Nanobody changes at the surface of a Listeria phage protein

The target is a phage protein from Listeria, or possibly one domain of it: MDHNSETIRRFREQLKASRLAYRKHVLRIAHMSDNVARVEAQEKLEGMEETNKELQESYLLATIAEEEDILFGMNSNFDDLLLMQLRNKYELSGRQLAQLFGVASDVVYQRIKCVEGGKA

The starting binder is a 118-residue nanobody: QVQLVESGGGLVQAGGSLRLSCVVSGSISGINRMGWYRQAPGKQRELVAAINSIGITKYVDSVKGRFTISKDNAKKTVYLQMNSLKPEDTADYFCNLGYSGGKSVQVWGQGTQVTVSS

Numbering runs sequentially along each chain, without an antibody scheme. The site spans the target's first helix (His3 to Phe11), a helix bearing Ser58 to Glu66, the loop around Phe72 and Met74, and the region around Gln99 and Gly102. The binder meets it through CDR2, with CDR1 and framework residues alongside. Every structure and outcome here is computed, and none comes from an experiment. Each mutant is compared with the parent, the best design up to that point.

What happens with Lys58 to Glu in the binder's CDR2 and Lys103 to His in CDR3? The mutant ranks worse. Lys58 forms salt bridges with target Glu66 and Asp69, while Lys103 only grazes the target. The mutant has no reliable pose. Repulsion between glutamate and that acidic patch is plausible, though the changes are not separated.

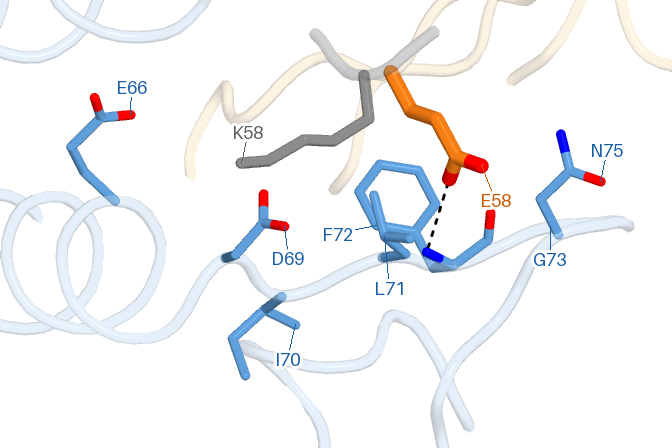
Lys58 to Glu near target Glu66, Asp69 and Phe72, with the old side chain gray, the new one orange and target residues blue. In every panel, a dashed line is a polar contact in that particular model; the discussion ignores those that don't recur across predictions.

How does Ile54 to Tyr in CDR2 fare? The predicted effect is strongly negative. The isoleucine rests against target Phe11, Ser58 and Ala62, and with tyrosine the binder cannot be placed confidently. The ring may be too bulky for this space between helices.

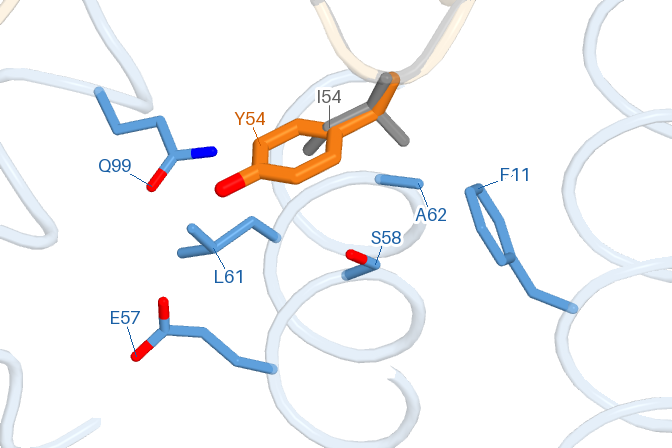
Ile54 to Tyr, overlaid on the parent's pose, near target Phe11, Ser58 and Ala62.

What about Gly55 to Tyr in CDR2 with Ser104 to Trp in CDR3? This is a far poorer predicted binder. The backbone of Gly55 hydrogen-bonds to target His3, and Ser104 brushes target Ala104, Asp106 and Val107. No dependable pose emerges. Either large ring could crowd the interface, and losing glycine could strain the turn.

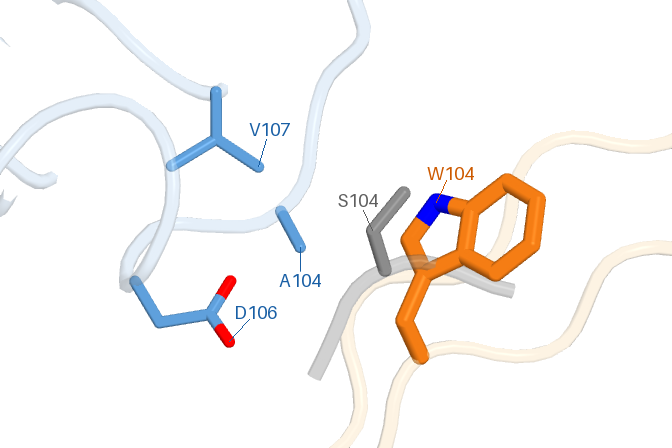
Ser104 to Trp, overlaid on the parent's pose, near target Ala104, Asp106 and Val107.

Where does Ile54 to Met, with Gly102 to His in the binder's CDR3, rank? It ranks far worse. Ile54 sits against the target's helices, whereas binder Gly102 scarcely reaches target Ala104 and Asp106. The new pose is uncertain. Methionine is hydrophobic but longer and may fit poorly, although histidine could also be responsible.

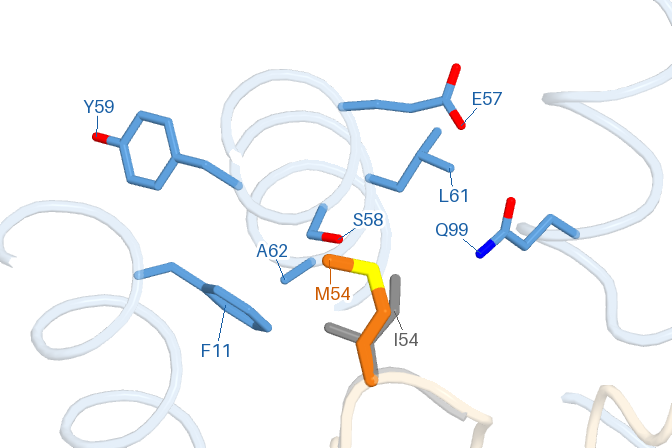
Ile54 to Met, overlaid on the parent's pose, near target Phe11, Ser58 and Ala62.

What follows from Arg33 to Gln in CDR1 and Ile51 to Val in CDR2? The pair is predicted to weaken binding. Arg33 lies against target Phe72 and Gly73, and glutamine keeps only Phe72. Position 51 loses its faint touch on Phe72. Elsewhere, binder Lys58 loses its hydrogen bond to the backbone of target Ala65, and binder Leu47 trades target Leu71 for Asn75. These scattered shifts single out neither change.

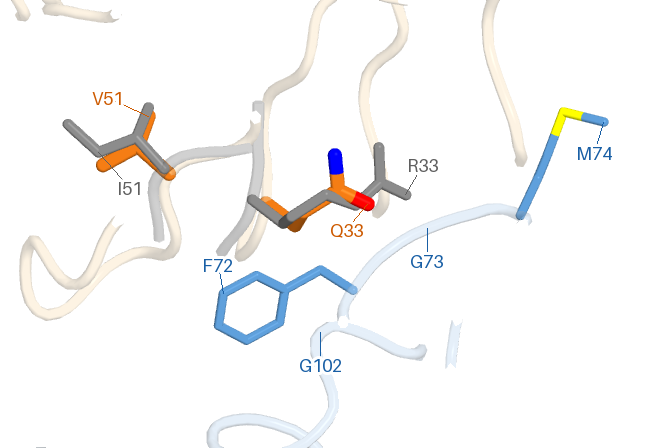
Arg33 to Gln and Ile51 to Val near target Phe72, Gly73 and Met74.

What does Ser53 to Glu in CDR2 do? The predicted effect is about neutral. Serine hardly reaches target Gln99, while the longer glutamate hydrogen-bonds to it. However, the binder's framework residues Tyr37 and Trp108 lose their contacts with target Met74, which may offset the gain.

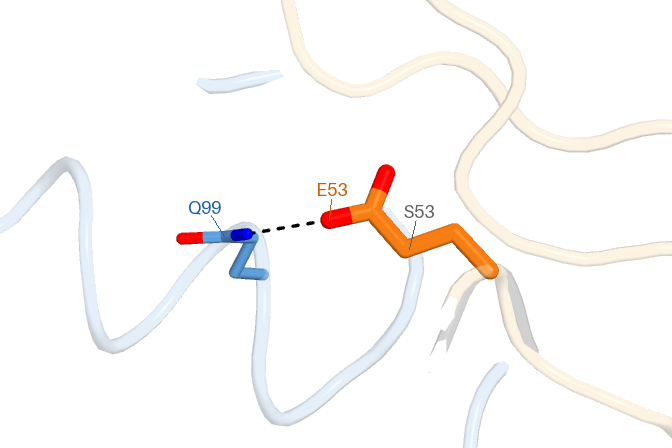
Ser53 to Glu beside target Gln99.

How do Asn52 to Tyr and Lys58 to Arg, both in CDR2, compare? Together they rank far worse. Both original residues lean on target Phe72, and the mutant cannot be placed reliably. Arginine preserves the positive charge, so added bulk at either position is a possible cause.

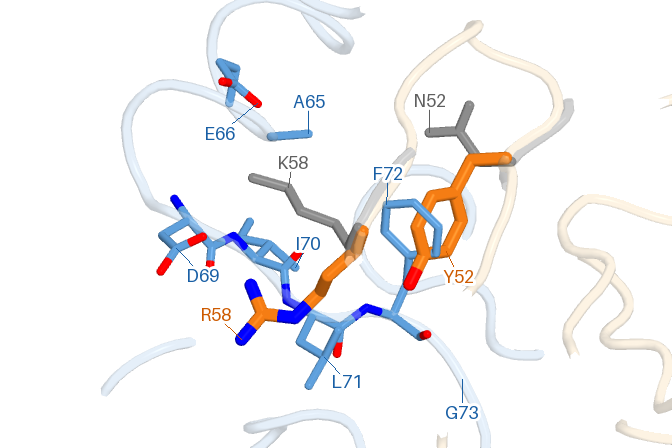
Asn52 to Tyr and Lys58 to Arg, overlaid on the parent's pose, near target Glu66, Asp69 and Phe72.

What comes of Ile54 to Val with Ile56 to Phe in CDR2? The predicted effect is strongly negative. Ile56 nestles among target Asn4, Thr7, Ile8, Ala62 and Phe72, and the mutant's pose is unresolved. Phenylalanine may overfill that pocket, but this pair cannot distinguish that from the shortening at 54.

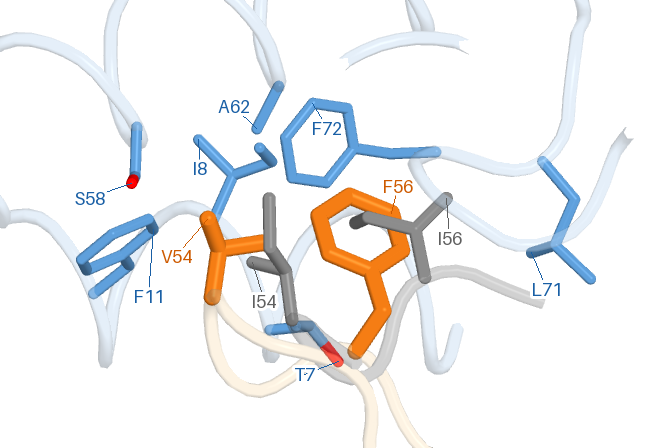
Ile54 to Val and Ile56 to Phe near target Ile8, Phe11, Ala62 and Phe72.

And Asn52 to Gly in CDR2 with Ser104 to Ala in CDR3? The mutant is a much poorer predicted binder, with no trustworthy pose. Glycine removes the side chain that meets target Phe72 and may loosen the loop. That seems a likelier cause than trimming the peripheral serine, though neither change is tested alone.

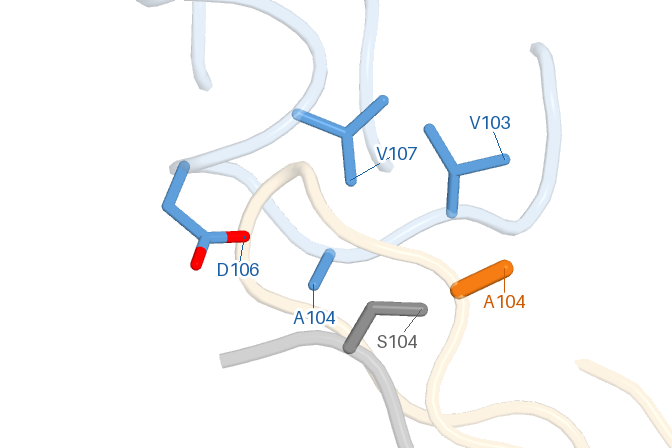
Ser104 to Ala, overlaid on the parent's pose, near target Ala104, Asp106 and Val107.

What is the effect of Ile56 to Val alone? It is predicted to weaken binding greatly. Valine is just one carbon smaller, yet no convincing pose remains. The pocket beside target Ile8 and Ala62 appears to need isoleucine's full shape.

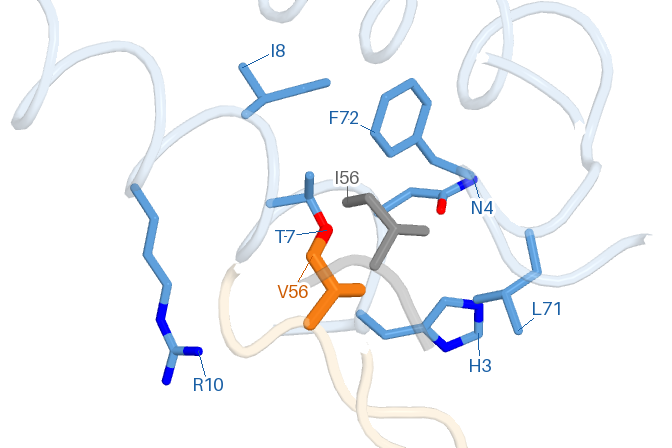
Ile56 to Val near target Asn4, Thr7, Ile8 and Phe72.

How does Arg33 to Lys in CDR1 fare with Gly101 to Ser in CDR3? The ranking is essentially unchanged. The pose shifts, and lysine exchanges target Phe72 and Gly73 for Met74 and a hydrogen bond to the backbone of target Gly102. Position 101 stays peripheral. Binder Ala50 and Asn52 gain contacts while Asn32, Tyr37 and Leu47 lose some, perhaps an even trade.

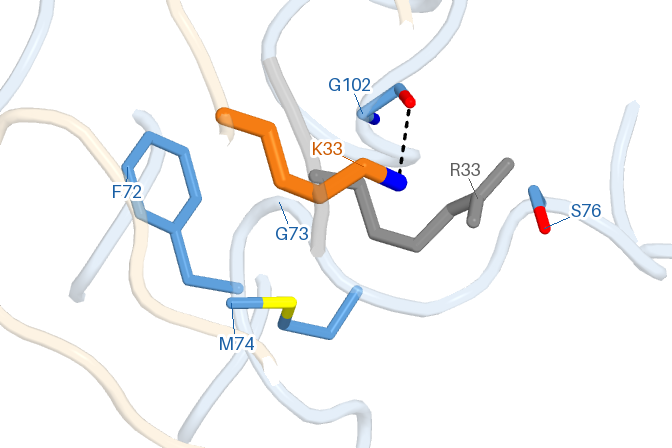
Arg33 to Lys near target Phe72, Met74 and Gly102.

What does Ile56 to Thr bring? It ranks far worse, and the pose is unreliable. Threonine branches like isoleucine but is smaller and carries a hydroxyl, so it probably fills the largely nonpolar pocket poorly.

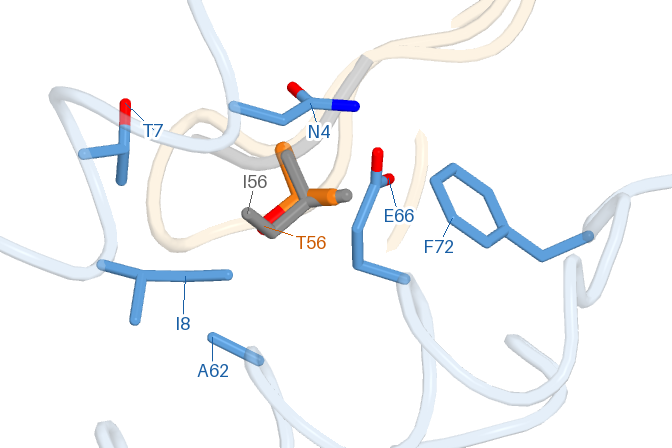
Ile56 to Thr, overlaid on the parent's pose, near target Ile8, Ala62 and Phe72.

What happens with Asn52 to Leu? The predicted effect is strongly positive, and this mutant becomes the parent. Both side chains lie against target Phe72, but leucine offers a nonpolar surface of similar size, which probably suits the ring better than an amide. Binder Arg45 also gains target Met74 and Ile56 gains Ala65, while a few contacts go, including that of Ile54 with target Phe11.

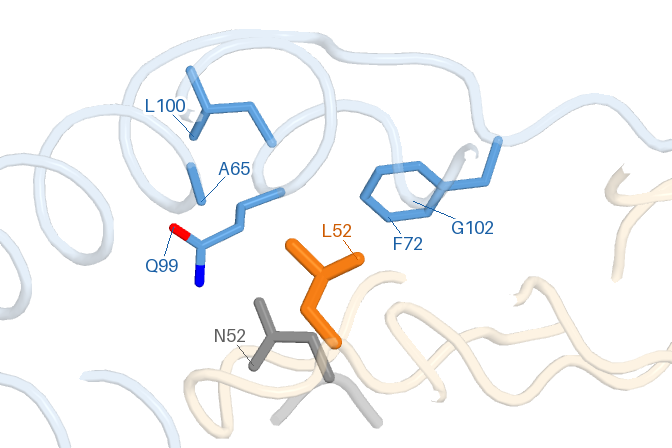
Asn52 to Leu near target Ala65, Phe72 and Leu100.

How do Gly98 to Ala and Tyr99 to Asn in the binder's CDR3 perform? They are predicted to strengthen binding, and both are carried forward. Alanine grazes target Val103 as well as Gly102, and position 99 keeps its backbone hydrogen bond with target Ala104. Binder Asn32 gains target Gln99. These small differences do not clearly explain the improvement.

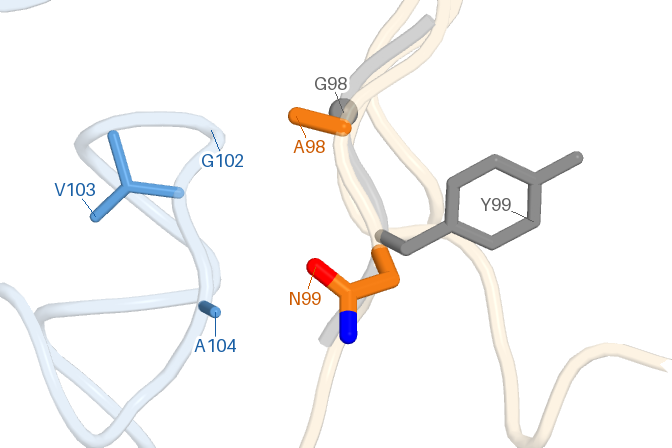
Gly98 to Ala and Tyr99 to Asn near target Gly102, Val103 and Ala104.

What about Asn32 to Arg in CDR1 with Ile56 to Leu? The mutant ranks far worse and has no credible pose. In the parent, Asn32 touches target Gln99 and Gly102 and hydrogen-bonds to the backbone of Val103. Arginine may be too long there, or leucine's different branching may misfit the pocket at 56.

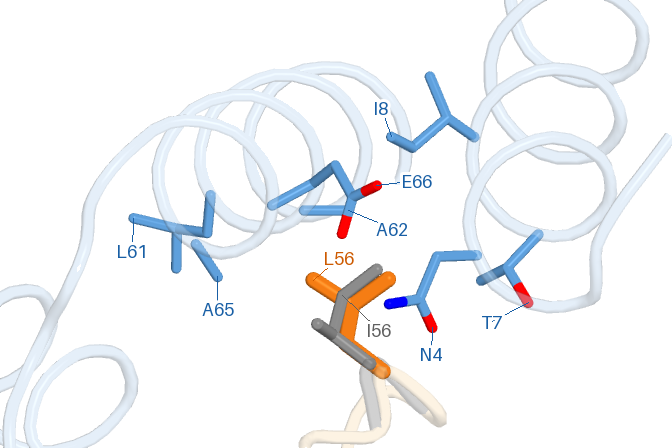
Ile56 to Leu, overlaid on the parent's pose, near target Ile8, Ala62 and Ala65.

Where do Arg33 to Gly and Ile54 to Val lead? The result is a better predicted binder, and both changes are kept. Position 33 gives up target Phe72 and its hydrogen bond to Gly102, while valine keeps Ala62 but loses Leu61. The pose shifts, bringing binder Tyr37 and Leu47 against target Gly73. Smaller side chains may let the binder reseat, though neither earns the credit alone. Valine's earlier poor showing may therefore reflect its partner, Phe56.

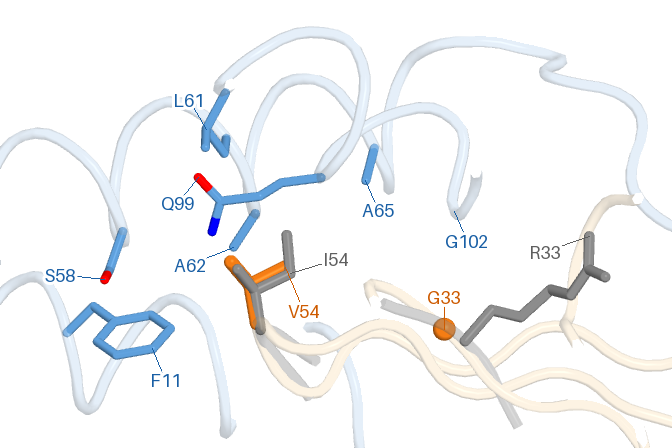
Arg33 to Gly and Ile54 to Val near target Leu61, Ala62 and Gly102.

That mutant is the best overall, ranking far above the start with a confidently modelled interface. It carries Gly33, Leu52, Val54, Ala98 and Asn99: QVQLVESGGGLVQAGGSLRLSCVVSGSISGINGMGWYRQAPGKQRELVAAILSVGITKYVDSVKGRFTISKDNAKKTVYLQMNSLKPEDTADYFCNLANSGGKSVQVWGQGTQVTVSS

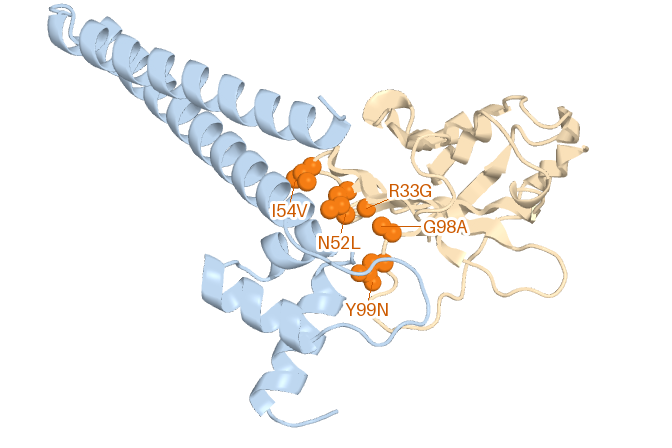
The final complex, with the target pale blue, the binder pale orange and changed side chains as orange spheres.

The predictions favor an interface centered on CDR2. Binder position 52 prefers a medium-sized nonpolar side chain, leucine, against target Phe72. Position 56 favors isoleucine among target Asn4, Ile8, Ala62 and Ala65, and every mutant replacing it ranks far worse. Position 54 suits a compact branched residue against target Ala62. Gly55 and Thr57 hydrogen-bond to the target's first helix, and Lys58 to the backbone of target Ala65, making them sensible to retain.

In the final model, binder Asn32 contacts the region around target Gly102, CDR3 residues 98 to 100 hydrogen-bond to target backbone, including the Leu71 to Asn75 loop, and Tyr37 and Trp108 cover target Met74. Small residues at 33 and 98 and asparagine at 99 are favored, though only as parts of pairs. The predictions argue most clearly against tyrosine at 54 and smaller or polar residues at 56. Paired changes also suggest caution with tyrosine or glycine at 52, bulk at 55 and negative charge at 58.